The target is a bacterial 7,8-dihydroneopterin aldolase: MTKIRINNAKFYSYHGVLDYEKEFGNEFEVDIEMECDLTGLSLSDDLHKTVNYLDVYNSVRTVFNENKYHLIETVNYLICKMILDKFPLVNSVEVRIRKPNAPLGIIDSVEIIHKSVRSV

The starting design is a 78-residue helical minibinder: SRRERRIVRKSRFALRLYQKLIAKGTVSPSDVESILILVEVAVIRLRLARINERLRRQLEAAAERLRAIQEEQRRAAQ

Predicted complex (target, then binder):
Amino acid sequence: MTKIRINNAKFYSYHGVLDYEKEFGNEFEVDIEMECDLTGLSLSDDLHKTVNYLDVYNSVRTVFNENKYHLIETVNYLICKMILDKFPLVNSVEVRIRKPNAPLGIIDSVEIIHKSVRSV
Amino acid sequence: SRRERRIVRKSRFALRLYQKLIAKGTVSPSDVESILILVEVAVIRLRLARINERLRRQLEAAAERLRAIQEEQRRAAQ
Repeated sequence: MTKIRINNAKFYSYHGVLDYEKEFGNEFEVDIEMECDLTGLSLSDDLHKTVNYLDVYNSVRTVFNENKYHLIETVNYLICKMILDKFPLVNSVEVRIRKPNAPLGIIDSVEIIHKSVRSV
Repeated sequence: SRRERRIVRKSRFALRLYQKLIAKGTVSPSDVESILILVEVAVIRLRLARINERLRRQLEAAAERLRAIQEEQRRAAQ
């Protein structure tokens, strides 16, 4: 299995349960890690036999910003589901969503981590 | 440094939230409380890192304003 990562993608969106989050928005940081079966790539150097990480990024941005949700957990689940549905070479995906500006005190961020594995 | 850039980025975000809150005009106690936490944390981090004095002074003024609003809200609830 080959791992493909998109590290620290930044989005601005309106997810959250707090009134100011829904009205003014918030910064989010997203990590995406995919385990991919690239055995068909080998010596072919064929971009159609890999996972196109540009397409993954654009698809994630669309899911992240298309709607507003109360829970980051919901957004994370939907991104994982979309990646497995749209990118058949991906066998598992782990998505980390960080909220760096959570009003909890002296912290670096709140982070929600979800992993989805393709069923047999 | 990368750490200092992150402190400044988060501090500027806290200041923008404060400015949006004040511009809104109608401020809920929960929004005041949440944004005050973000502003106060930013002040502490800027002081400890000894960086960006202008931003720190803006956030200190914002904290003073939010504390005053919070006190007014407490008195009105009594």

The site spans the target's helical D19 to F24, strand residues including E27 and E29, and a loop from P100 to D108. The binder meets it with its first two helices. All structures and binding effects here are computed, not measured. Mutated residues always belong to the binder, and the partners they touch to the target.

We begin with R9->Y. R9 forms a salt bridge with target E27, close to the like-charged target K10. Per the model, the mutation probably lowers affinity sharply. No reliable pose emerges, suggesting that the bridge matters more than the nearby repulsion.

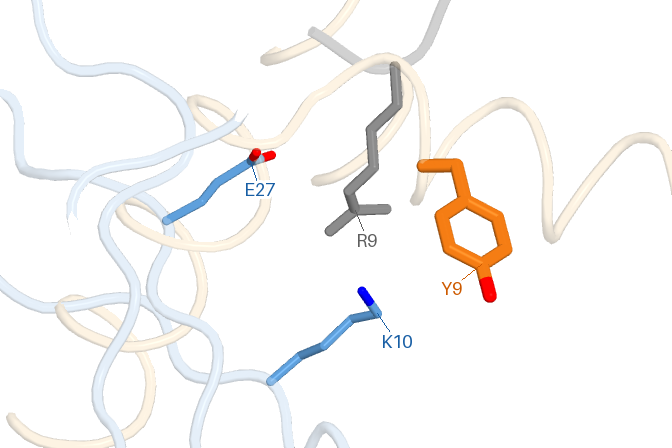
R9->Y overlaid on the earlier pose near target K10 and E27, with the old side chain gray, the new one orange and target residues blue. Each close-up shows one of several predicted models, with close polar atoms joined by dashes; the text goes by what most predictions agree on, which may be fewer bonds.

Round two is F13->W + K20->A + D31->S + S34->Q. F13 lies against Y12, N26, E27 and N101, and K20 against F24. D31 touches Y20 and hydrogen-bonds to its backbone, while S34 meets Y20 and P103. Predicted binding is much worse. The complex is too uncertain to assign blame.

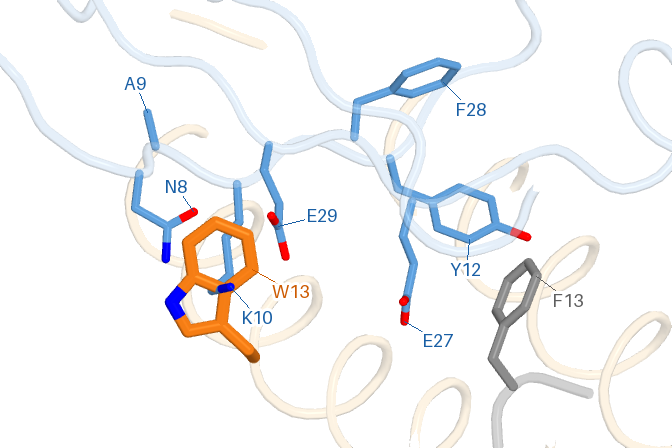
F13->W overlaid on the earlier pose, with target residues including K10, Y12 and E27.

L17->F changes a first-helix leucine resting on Y20 and F24. Honestly, the mutant looks like a big step backward in the model. It finds no convincing placement, perhaps because a rigid ring cannot fit the leucine's space.

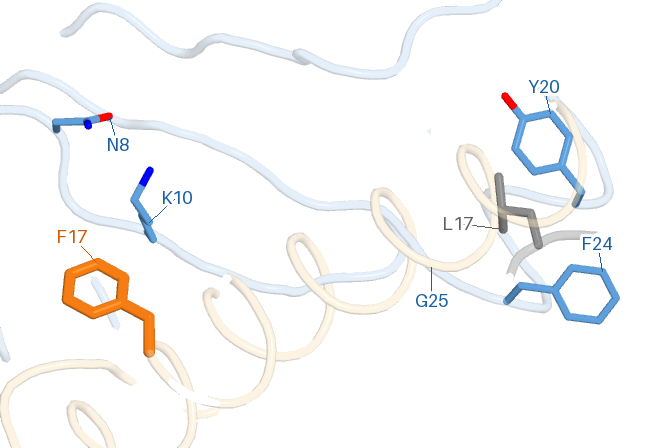
L17->F overlaid on the earlier pose near target Y20, F24 and G25.

Next comes R9->S + D31->S + R45->Q + N52->A. Besides R9 and D31, this changes R45, which bonds to the I107 backbone and pairs with D108, and N52, a loop residue without steady contact. Relative to the working design, computed binding deteriorates badly. S31 keeps the Y20 contacts and adds a hydrogen bond to E23, but S9 only grazes E27 and Q45 just leans on I106. Losing two salt bridges plausibly outweighs the gain.

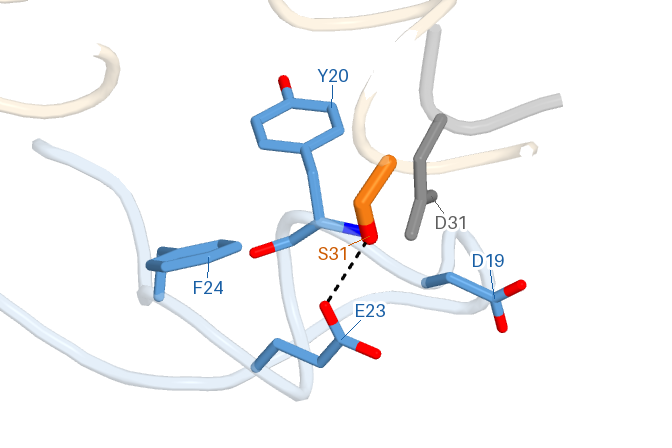
D31->S with target D19, Y20, E23 and F24.

I44->V shortens a second-helix residue lying on I106. The prediction places it about level with the working design, which we keep. Valine hardly reaches I106, so this contact appears to contribute little.

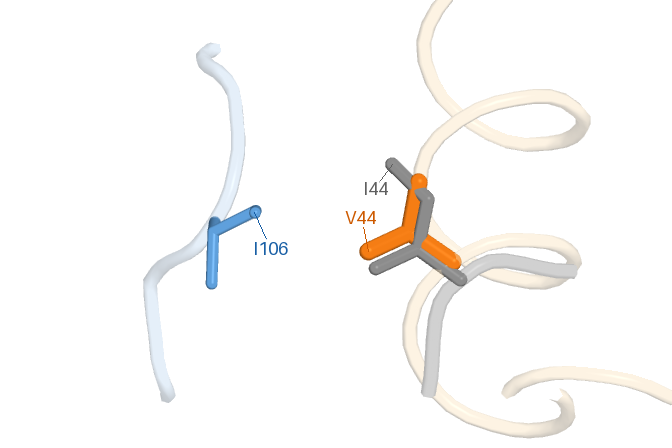
I44->V beside target I106.

Round six is R9->Y + L21->F + S34->L + R45->I. It alters both salt-bridging arginines from round four, the serine by Y20 and P103, and L21, which brushes F24. The model expects far lower affinity and offers no dependable pose. R9->Y did as much alone, so we learn little about the others.

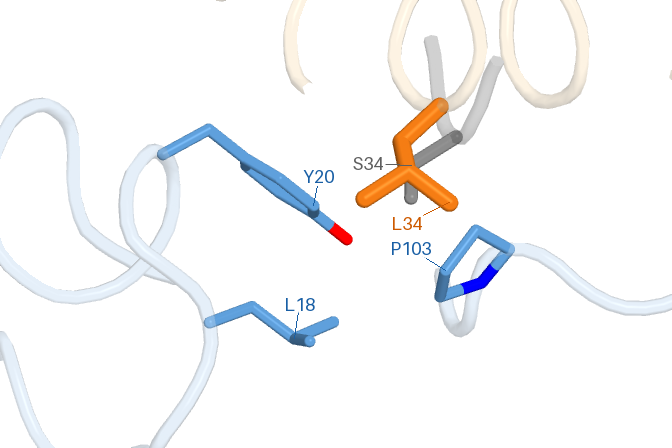
S34->L with target L18, Y20 and P103.

S34->M lengthens that same serine against Y20 and P103. Predicted binding is essentially unaffected, and the serine stays. Methionine also reaches L18, so there is room here, though filling it does not guarantee a gain.

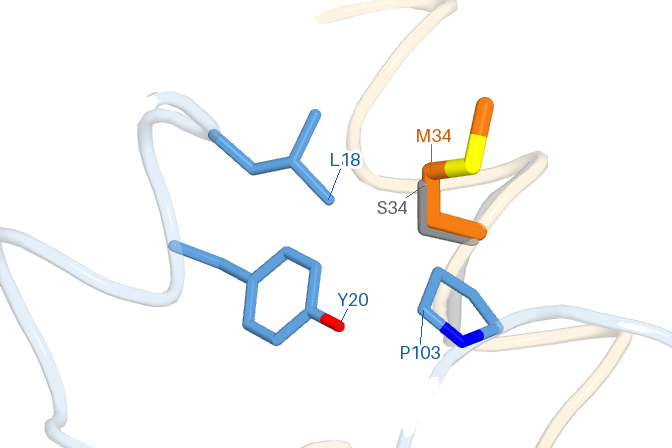
S34->M with target L18, Y20 and P103.

L38->Y replaces the leucine that sits on N101 and P103. In the model, this is a major setback. The pose becomes unreliable, possibly because tyrosine is too bulky to lie against the target's loop.

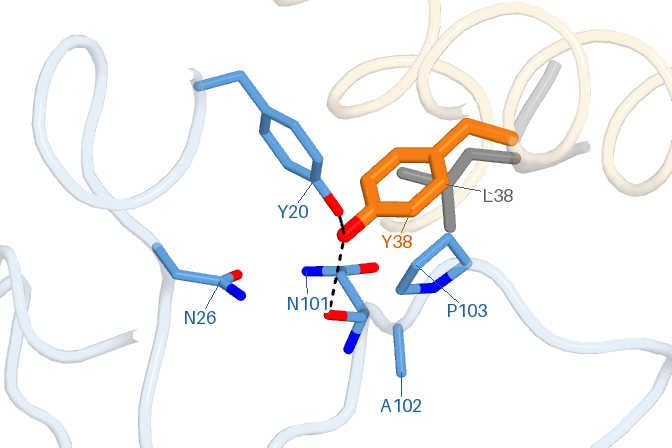
L38->Y near target Y20, N101, A102 and P103.

F13->V removes the ring that spans Y12, N26, E27 and N101. Computed binding deteriorates. Of those partners, valine keeps only N101, so the ring's broad coverage is probably what makes it useful.

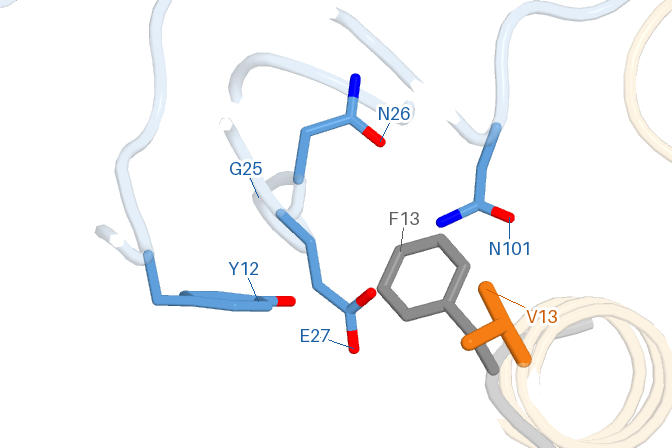
F13->V with target Y12, N26, E27 and N101.

Round ten combines L17->I + L21->I + D31->L + V41->T. The first three sit along the Y20 and F24 patch, while V41 touches G105 and I106. The prediction puts it far below the working design. I21 now rests on F24 and T41 keeps valine's partners, but I17 loses Y20 and L31 cannot hydrogen-bond to its backbone. A weakened hold on Y20 is a plausible cause, although no mutation is isolated.

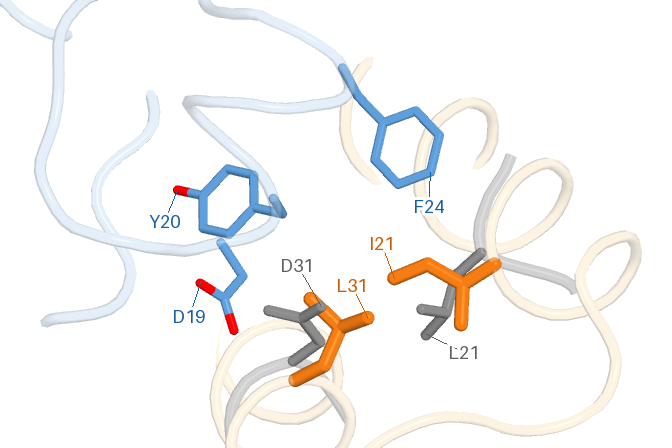
D31->L and L21->I with target D19, Y20 and F24.

R16->K + K20->E + L21->M + K24->V reworks the later part of the first helix. R16 pairs with E27, K20 and L21 meet F24, and K24 pairs with E23. Modelled affinity probably falls steeply. There is no trustworthy pose, but removing positive charge and adding negative would be expected to suit this acidic surface poorly.

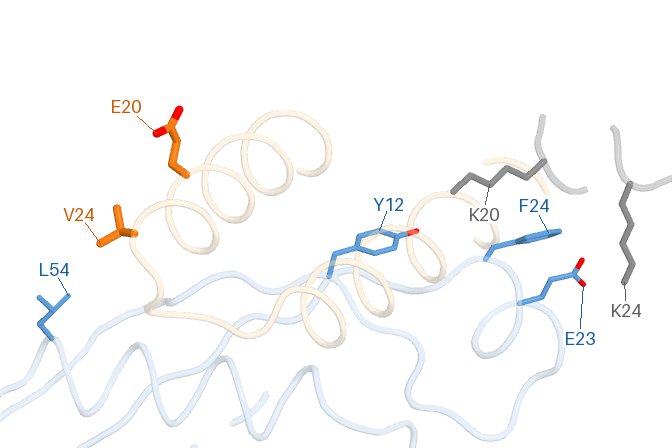
K24->V and K20->E overlaid on the earlier pose near target Y12, E23 and F24.

S34->V puts a branched side chain where serine meets Y20 and P103. Predicted binding is much worse. Valine keeps both partners, yet binder D31 and I35 stop nestling against Y20. Branching next to the backbone, which methionine lacks, may disturb how the helix sits.

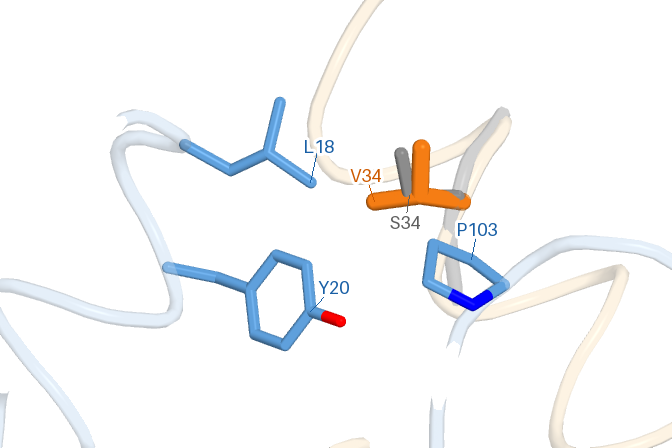
S34->V with target L18, Y20 and P103.

S34->H offers Y20 and P103 a ring in place of the serine. The mutant looks like an improvement in the model and becomes the working design. Histidine adds L18 to those partners. Methionine did too, so the contacts alone do not explain the gain; a compact, flat, polar ring may simply fit better.

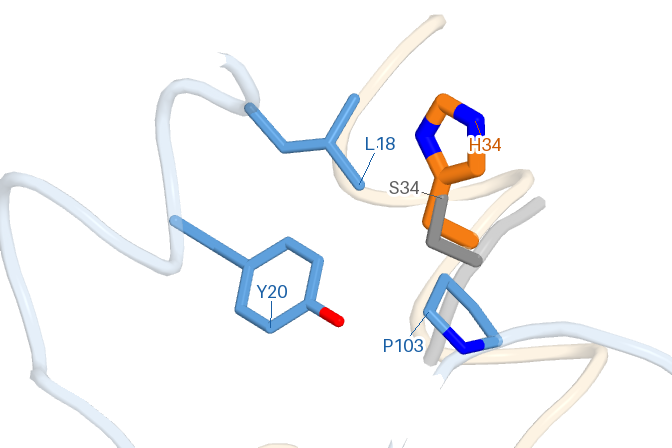
S34->H with target L18, Y20 and P103.

On this new background, L21->Q changes the leucine that brushes F24. Computed binding weakens. Glutamine only skims Y20, E23 and F24, and binder I35 loses Y20. Even this marginal position may help organize the aromatic patch.

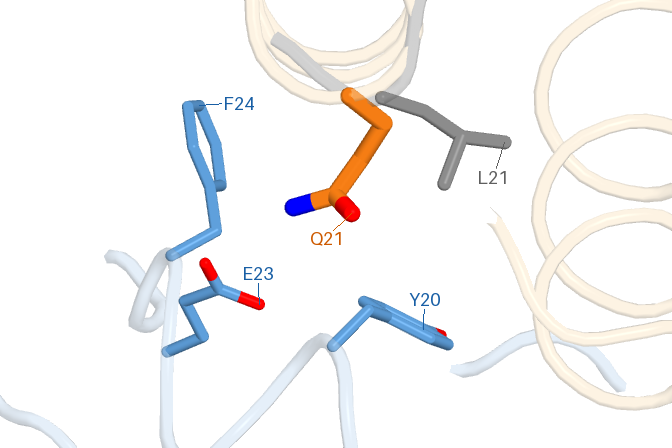
L21->Q with target Y20, E23 and F24.

Round fifteen is R6->I + L21->A + H34->Y + R45->Y. In the working design, R6 pairs with E29 and D108, L21 grazes F24, H34 covers L18, Y20 and P103, and R45 bonds to the I107 backbone. The variant is predicted to fall far below it. No credible pose results; the lost R6 salt bridges are one suspect among several.

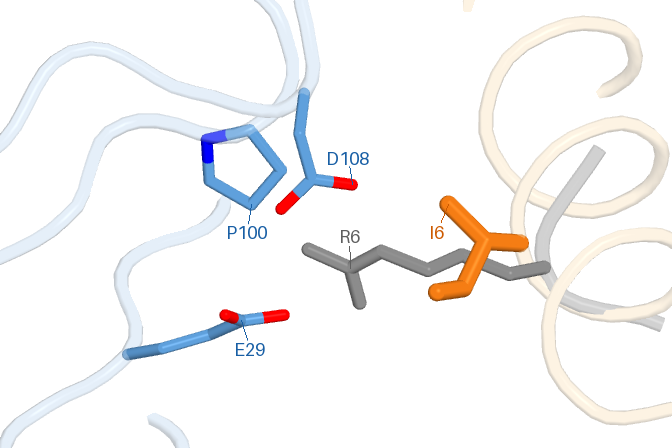
R6->I overlaid on the earlier pose near target E29, P100 and D108.

Next is K10->M + R16->T + L21->E + L38->P. The binder's K10 bonds to the P100 and D108 backbones and pairs with D108, while the others meet E27, F24, and N101 with P103, respectively. The model indicates much lower affinity and cannot place the binder reliably. Two charged anchors are gone, and proline probably disrupts the second helix.

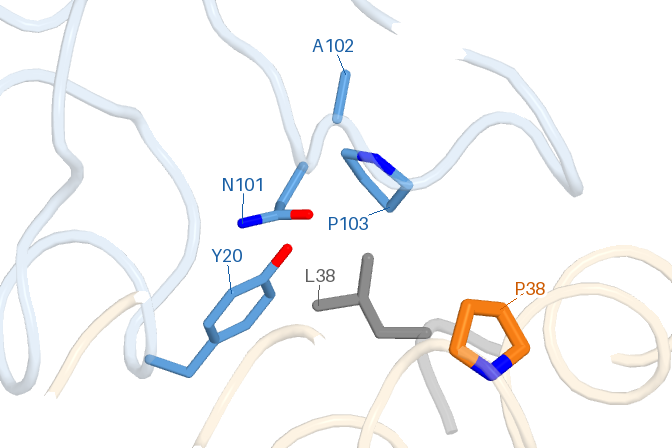
L38->P with target Y20, N101, A102 and P103.

In A14->V + P29->S + S30->T + R45->Q, only R45 has a steady contact, its bond to the I107 backbone. Predicted binding is about unchanged, so we keep the working design. Q45 loses that bond, V14 grazes N101, and binder K20 gains a hydrogen bond to Y12. Either R45 is dispensable here or small gains offset its loss.

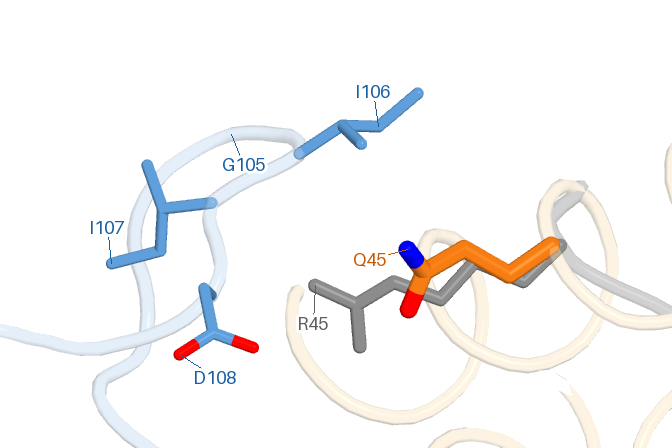
R45->Q with target G105, I106, I107 and D108.

F13->Y + D31->V + I44->F + R45->F changes the ring over Y12 and N101, the aspartate bonded to Y20, and the residues at I106 and I107. Computationally, this is a large step backward. Y13 adds hydrogen bonds to N26 and the G25 backbone, and both new phenylalanines lie on I106. However, the bonds to the Y20 and I107 backbones vanish, which may cost more than the additions return.

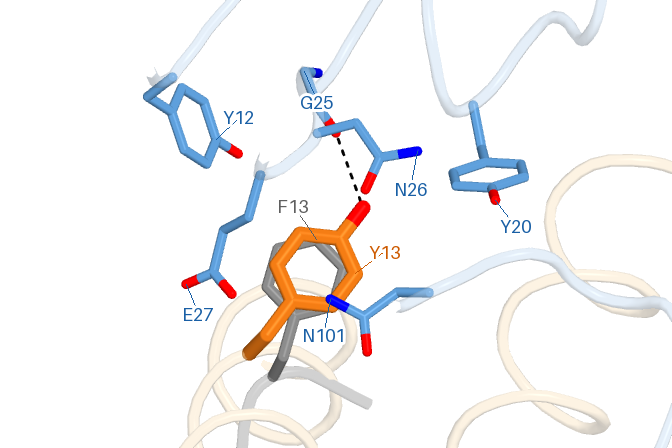
F13->Y with target Y12, G25, N26, E27 and N101.

Round nineteen is V27->A + V41->T + E53->P + L59->A. V41 touches G105 and I106, while the loop residue V27 and the third-helix E53 and L59 have no steady partner. Computed binding improves, and all four are carried forward. T41 keeps the same partners and the others remain out of contact, so the interface does not explain the gain, and no single mutation earns the credit.

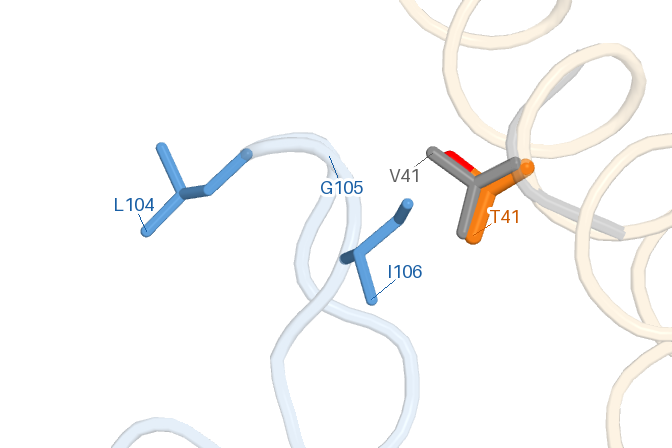
V41->T with target L104, G105 and I106.

The best design overall carries V27->A + S34->H + V41->T + E53->P + L59->A, and is predicted to bind better than the start, with a confidently modelled interface: SRRERRIVRKSRFALRLYQKLIAKGTASPSDVEHILILVETAVIRLRLARINPRLRRQAEAAAERLRAIQEEQRRAAQ

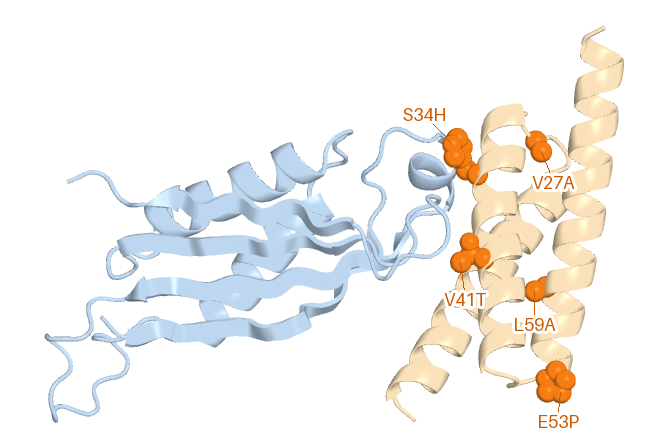
The final complex, with the target pale blue, the binder pale orange and side chains that differ from the start as orange spheres.

For this target, the predictions favor a positively charged first helix facing the acidic residues. R9 at target E27 has the clearest support. Binder R6, R16 and K24, which pair with target E29, E27 and E23, and binder K10, bonded to the target's loop backbone, also seem worth keeping, though they were changed only in groups.

They also favor closely matched shapes: a broad ring at binder position 13, leucines at 17, 21 and 38, and histidine at 34 against target L18, Y20 and P103. A hydrogen-bonding side chain at 31 appears to suit the target's Y20 backbone, while 41, 44 and perhaps 45 tolerate modest changes. Avoid stripping positive charge from the first helix, placing aromatic rings at 17 or 38, shrinking 13 or putting valine at 34, and do not assume that an added contact means tighter predicted binding.